Designing a minibinder against DinB

The target is the damage-inducible protein DinB from Paenibacillus.

Target sequence: MKSLFQYNWQIRDEWFQRLELLPITELLKERNSGVGSIIKTMFHIIDVEYSWIRALQNKADLTFDINDYKNINSLKVLSDELRIEVKEYIDNWSRIRQKSQGGRKHHVTPH

Starting binder: MFRRFFRPRGGRNPKELIRELLYLMLDLIDEVLSAPPPPDPKVREIAERYREFAPWTLKLFDEEDEED

Predicted structure:
Amino acid sequence: MKSLFQYNWQIRDEWFQRLELLPITELLKERNSGVGSIIKTMFHIIDVEYSWIRALQNKADLTFDINDYKNINSLKVLSDELRIEVKEYIDNWSRIRQKSQGGRKHHVTPH
Amino acid sequence: MFRRFFRPRGGRNPKELIRELLYLMLDLIDEVLSAPPPPDPKVREIAERYREFAPWTLKLFDEEDEED
């Protein structure tokens, strides 16, 4: 499991390097495939990963406004920051699961 | 909004997240390769590597469902 996430992060980092070289108009261009543009799809990848990891930890979801992340550099900054929490969870996944085995969990969600 | 307020399939399951990320990365690849300028050779190389990786990973999940 950990190596699968690490490979996805390696590929994402290679994409940041290559896509940064494209004109911003190509990155924002609406397309009939994917999420609708290169920028939107990259943002969605970062957002989905983090949101799932928050839910797996029983933490409140944190939302990000795509309008603040409409270039490759800002997406890379966001990705690097959120990856710290994601990586920590994935590295300790079996330990976190083991510690929660002994009790029931019934909790009101904050939404 | 994440709505996993019921019992998830098989408890804590990052496998479903990996599956979602694989499909999204394949979507990204389709968008990048659809760009009008000819692709940078590095771009095509990254795309081909990931297109080999994704089916292997999905097959591992299918084998889990089959055997166990």
């Amino acid at each position: 499991m950990k190596s699968l996430f690490q490979y996805n992060w390696q590929i994402r980092d290679e994409w940041f390097q290559r896509l940064e070289l494209l004109p911003i108009t190509e990155l924002l261009k609406e397309r009939n495939s994917g999420v609708g543009s290169i920028i939107k799809t990259m943002f969605h990848i970062i957002d989905v990963e983090y949101s799932w990891i928050r839910a797996l930890q029983n933490k409140a979801d944190l939302t990000f406004d795509i309008n603040d992340y409409k270039n490759i550099n800002s997406l890379k900054v966001l990705s690097d920051e959120l990856r710290i929490e994601v990586k920590e969870y994935i590295d300790n996944w079996s330990r976190i699961r083991q510690k929660s085995q002994g009790g029931r969990k019934h909790h009101v969600t904050p939404h | 909004m994440f709505r996993r307020f019921f019992r998830p399939r098989g408890g804590r399951n990052p496998k479903e997240l990996i599956r979602e990320l694989l499909y999204l990365m394949l979507d990204l690849i389709d968008e990048v390769l659809s760009a009008p300028p000819p692709p940078d050779p590095k771009v095509r190389e990254i795309a081909e590597r990931y297109r080999e990786f994704a089916p292997w990973t999905l097959k591992l999940f299918d084998e889990e469902d089959e055997e166990d």

All structures and outcomes here are computed predictions, and none has been confirmed by experiment.

1. Does the I18M/S34D variant hold onto the target as well as the starting binder? Yes, and it is predicted to hold better. In the binder's first helix, M18 keeps isoleucine's contacts with target L4 and F5 and adds N8, perhaps because methionine is longer and more flexible. Position 34 only grazes target R31 either way. Both mutations are carried forward.

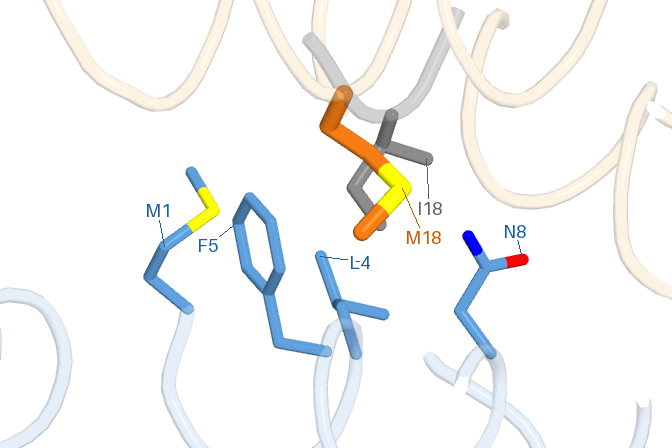
I18M beside target L4, F5 and N8, with the old side chain gray, the new one orange and target residues blue. In every panel, a dashed line is a polar contact in that particular model; some don't hold up in repeat predictions, and the text doesn't count them.

2. What would F6M/D34P/R49N/L60Y do to target engagement? Probably weaken it. The binder's loop residue 6 leaves target H44, and in the second helix, neutral N49 cannot keep arginine's salt bridge to target E14. Y60 gains a hydrogen bond to target H107, apparently too little to compensate.

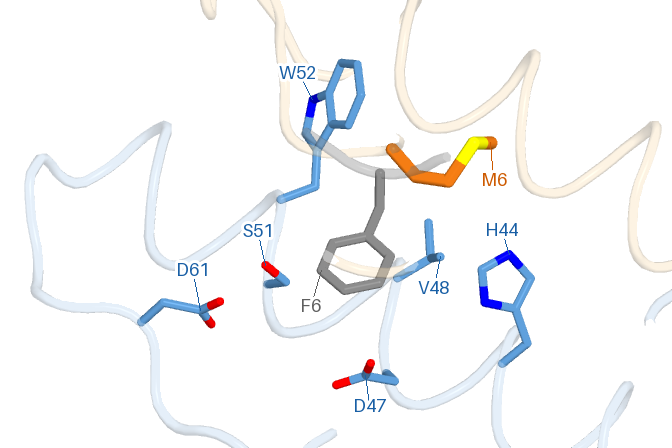
F6M with target H44, V48 and W52.

3. If the best design so far acquires R49S/F53L/L60I/F61V, which way does binding move? Downward, the prediction says. The salt bridge to target E14 goes again. Binder L53 keeps target Y7 but loses L4, and V61 gives up most of phenylalanine's contact with target M1 and L4. Although I60 reaches target L4, the smaller side chains may cover this patch less well.

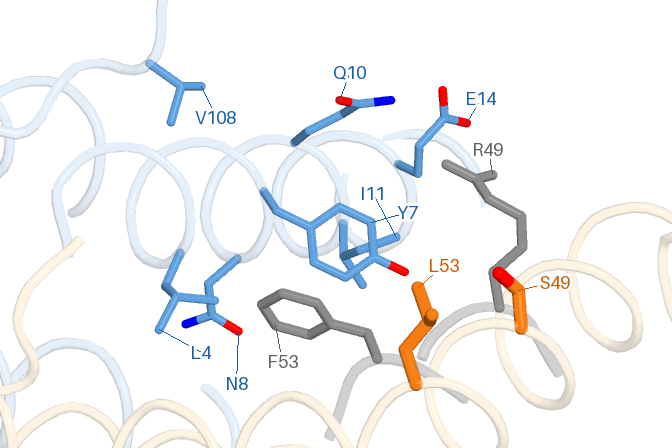
F53L and R49S with target L4, Y7 and E14.

4. Were the binder to carry E31Q/K42L, how would it fare? Likely worse than the best design so far. Binder Q31 still hydrogen-bonds to target T41, but its backbone partner changes from target S37 to I38. Glutamate's negative charge may suit this cluster of hydrogen-bond donors better. Binder L42 rests against target R18 as lysine did, and neither mutation is tested alone.

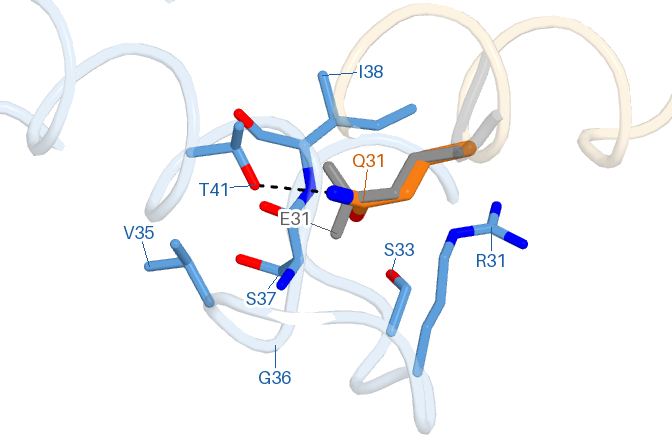
E31Q with target R31, S37, I38 and T41.

5. Is this a worse binder after P14K/E20P/E31G/D34E? Yes, it is predicted to be far worse, and no reliable bound arrangement emerges. Lysine brings a charge to where binder P14 met the hydrophobic target residues M1, L56, I90 and W93. Glycine removes the hydrogen-bonding side chain at 31, and proline at 20 could disrupt the first helix. Any of these might be responsible.

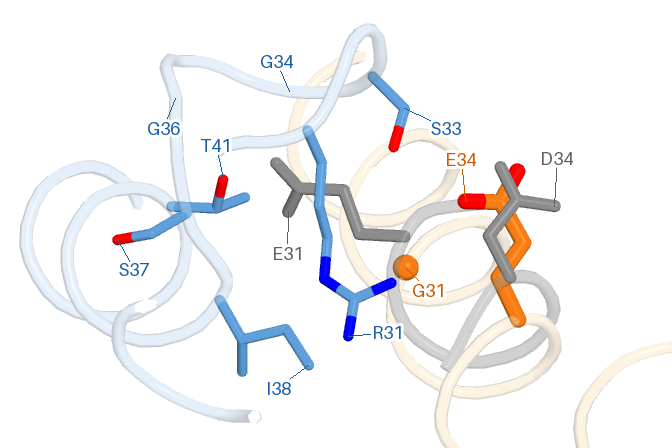
E31G and D34E with target R31, S37 and T41.

6. Imagine a version that differs from the best design so far only by M18R/L24Y/E63S. How would its affinity compare? Predicted affinity is much lower, and the binder cannot be placed with confidence. Arginine probably suits the greasy target L4 and F5 poorly, and tyrosine may be too bulky where binder L24 fits against target H44, I45 and V48. Binder E63 had no lasting contact to lose.

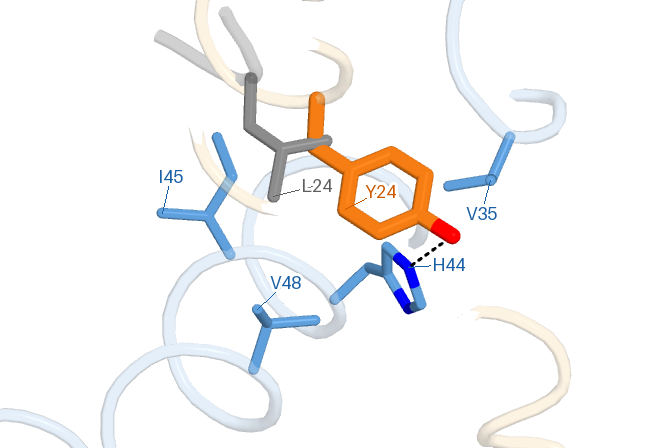
L24Y with target H44, I45 and V48.

7. Does the F6L/L21F/R49Q variant keep as good a hold on the target? No, its predicted hold is far weaker. Binder F21 trades target F5 for N8, I45 and W52 while keeping E49. The binder shifts, and its P14 leaves target M1, I90 and W93, suggesting that the ring pushes the helix out of place. The links to target H44 and E14 also go.

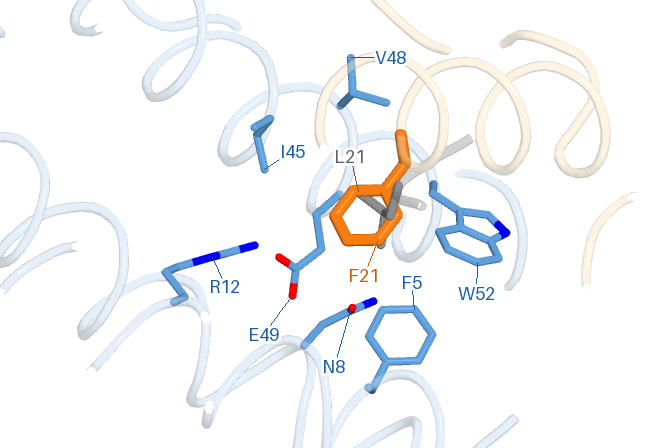
L21F with target F5, N8, I45, E49 and W52.

8. What follows for target engagement from L22A/A35D/A47L/L60N? It is expected to weaken sharply, leaving no trustworthy model of the complex. Binder A47 lay against target W15, where leucine may not fit, and aspartate at loop position 35 could be repelled by target E26. Binder L22 and L60 made little or no target contact, though they may support the binder's own fold.

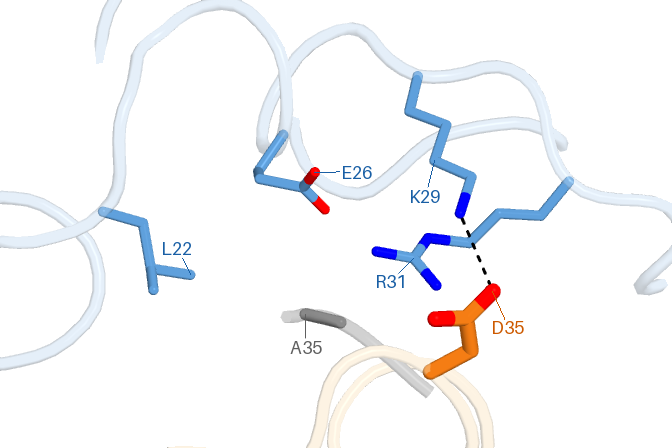
A35D with target E26 and R31.

9. Suppose the best design so far gains R3L/F53Y. Where does binding go? Down, most likely. Near the binder's N-terminus, L3 exchanges a salt bridge with target D47 for packing against H44, while binder R9 gains a salt bridge to target D61. Binder Y53 meets target L4 and Y7 just as phenylalanine did. The contacts do not clearly explain the decline.

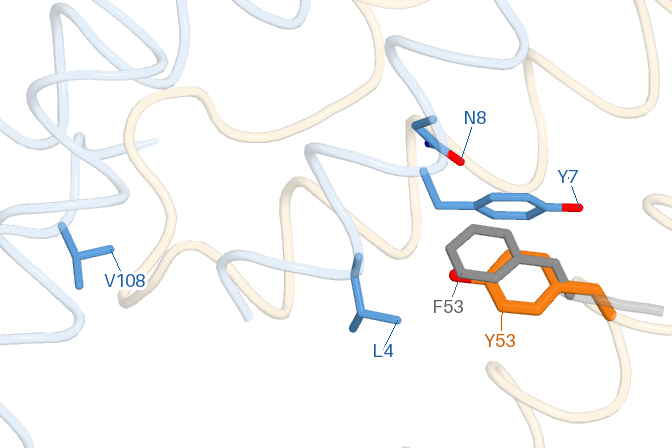
F53Y with target L4, Y7 and N8.

10. How would a binder carrying L17A/E31N/K42W/Y50N fare? Far worse, by prediction. Binder A17 keeps only target W52, losing F5, E49 and I53. The shorter N31 retains target R31 and T41 but loses the rest of that loop site. Binder N50 swaps its hydrogen bond from target N8 to W15. W42 spreads onto target Q17 and L21 without rescuing the variant.

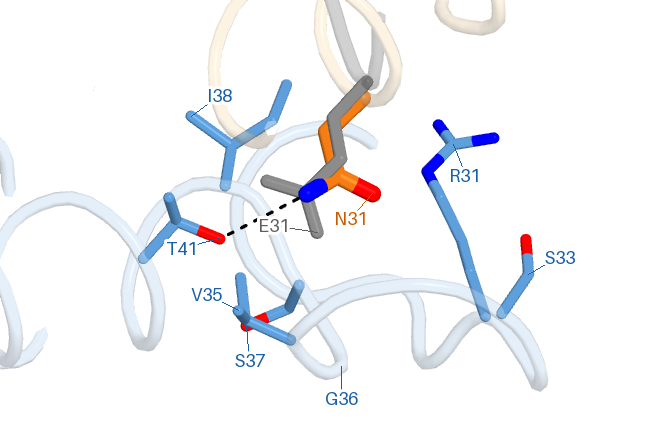
E31N with target R31, S37, I38 and T41.

11. Is the binder worse off after L17Y/A35Y/Y50N? Yes, predicted binding is far poorer, with no dependable placement on the target. Tyrosine may crowd position 17, which faces target F5, E49, W52 and I53, or position 35, near target E26 and R31. Y50N again removes the ring that lay against target N8 and I11.

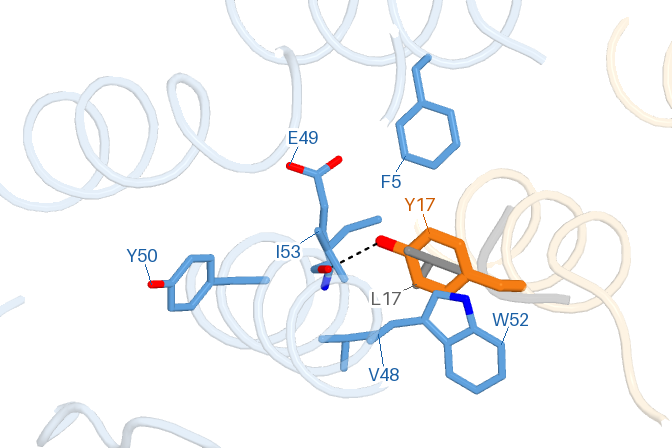
L17Y with target F5, E49, W52 and I53.

12. Picture the best design so far changed only by R4Y/L17A/I29T. How would its affinity compare? Predicted affinity is higher. Binder T29 still packs against target W15, and its hydroxyl allows a hydrogen bond that isoleucine could not make. A17 again touches only target W52, while binder E20 gains a hydrogen bond to that residue and contact with target V48. Y4 makes no lasting contact.

All three mutations are kept. L17A also appeared in variant 10, so its partners there probably account for that drop.

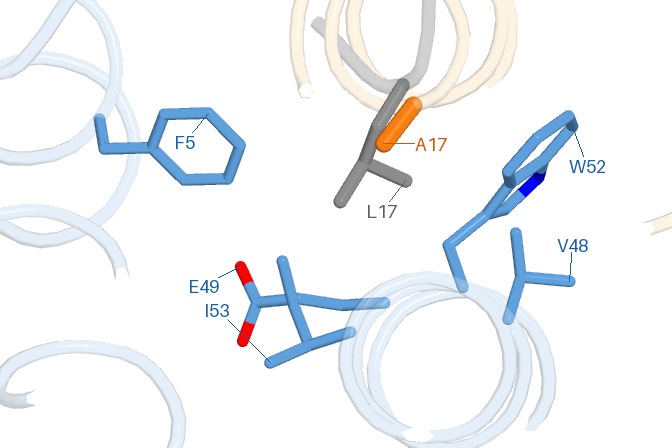
L17A with target F5, V48, W52 and I53.

13. Does the R7K/R49I/E67Q variant grip the target as well as this new best design? No, the modelled grip is much weaker. Binder residue 7 loses a glancing touch on target W52, and 67 has no stable contact either way. R49 has already lost its salt bridge and, like isoleucine, only brushes target Y7. Binder P14, K15 and E16 each lose a contact, but the mutated sites do not explain so large a fall.

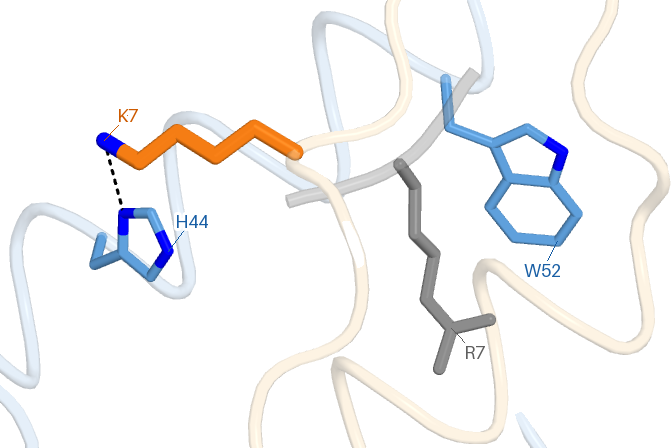
R7K with target H44 and W52.

14. What would M1N/G11E/P14L/I46L mean for target engagement? Probably stronger engagement. Binder L14 meets the same target residues as proline (M1, F5, L56, I90 and W93) and may fill that hydrophobic hollow more fully. Binder L46 adds target I11 to E14 and W15, and binder V32 gains a backbone hydrogen bond to target R18. N1 and E11 make little or no contact. All four mutations are carried forward, with their separate effects unknown.

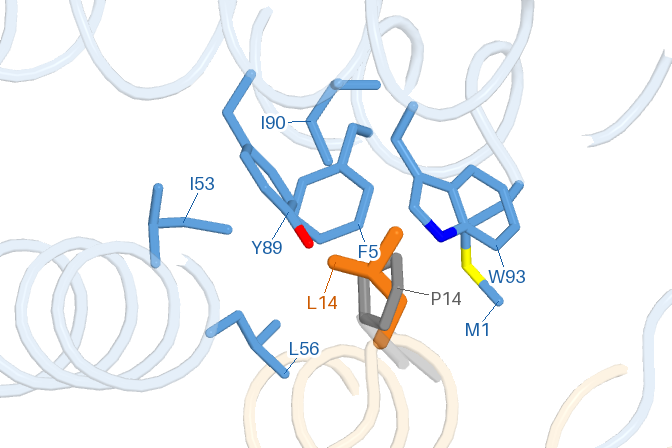
P14L with target M1, F5, L56, I90 and W93.

15. With E20D/F61Y/E64Y/D68L added to the best design so far, which way does binding move? Steeply downward in the prediction, which finds no convincing complex. Aspartate shortens the side chain that reached target V48 and W52, and Y61 brings a polar hydroxyl toward target L4. The mutations at 64 and 68 remove two acidic side chains that only skimmed target H107.

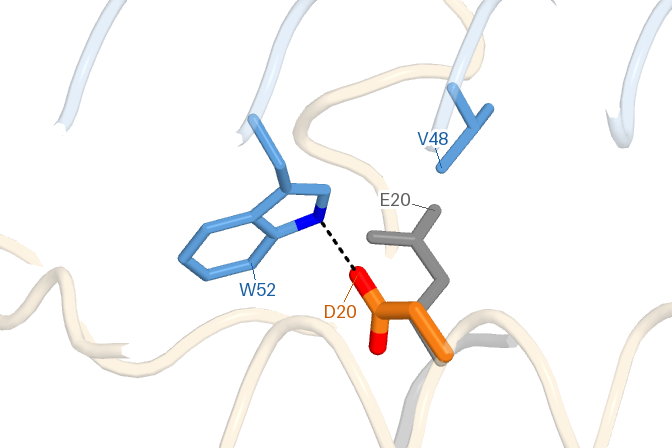
E20D with target V48 and W52.

16. Were the binder to carry N13G/E20D, how would it do? Likely far worse than the best design so far. Binder D20 keeps the hydrogen bond to target W52 but loses V48. G13 gives up target V108 and may loosen the entry to the first helix. Two large drops now share E20D, which suggests that glutamate's length matters, though neither isolates it.

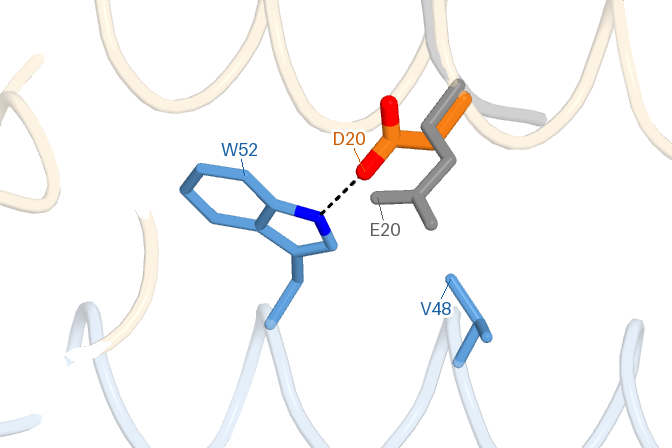
E20D beside target V48 and W52.

17. Is this a poorer binder after F2Y/E31S/D34Y/F53L? Yes, it is expected to be much poorer. Binder S31 loses target I38 and T41, probably because it is too short, and makes only a backbone hydrogen bond to target R31. Binder L53 loses target L4 and hardly reaches Y7, while Y2 and Y34 find no stable partner. The binder shifts, breaking its hydrogen bonds from T29 to target W15 and from V32 to target R18.

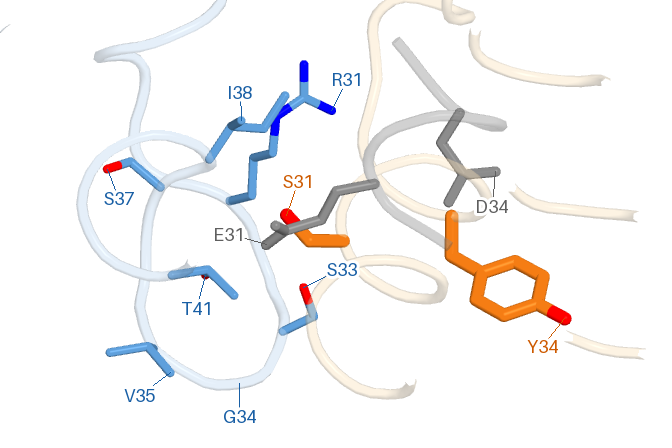
E31S and D34Y with target R31, I38 and T41.

The best design overall is variant 14, which is predicted to bind far better than the start, with a confidently modelled interface. It combines I18M/S34D, R4Y/L17A/I29T and M1N/G11E/P14L/I46L.

Final binder: NFRYFFRPRGERNLKEAMRELLYLMLDLTDEVLDAPPPPDPKVRELAERYREFAPWTLKLFDEEDEED

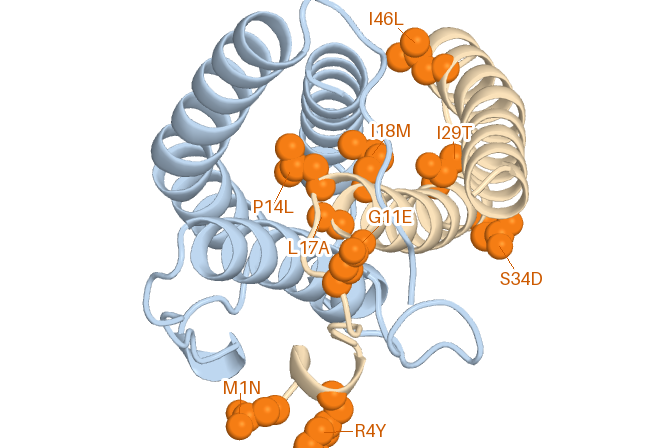
The final complex, with the target pale blue, the binder pale orange and the side chains that differ from the start as orange spheres.

What does this target want from a binder? The predictions favor a hydrophobic face along the first helix. Binder L14 sits among target M1, F5, L56, I90 and W93, and binder M18 and L21 also meet target F5. Binder L24, M25 and L28 surround target I45, while alanine is enough at 17. On the second helix, binder L46 and A47 meet target W15, and the aromatic Y50, F53 and F61 cover target L4, Y7 and I11.

The predictions also favor a few well-placed polar groups on the binder: glutamate at 31 for target T41, glutamate at 20 for target W52, and threonine at 29 for target W15. The binder's backbone at 32, 35 and 37 hydrogen-bonds to target R18.

They disfavor charge at binder positions 14 and 18, rings at 17, 21 and 24, and shorter side chains at 20, 31, 50 and 53. Every variant that replaces binder E31 or R49 also fares worse, although R49's role is unclear. Because the mutations always come in groups, each of these preferences is an inference.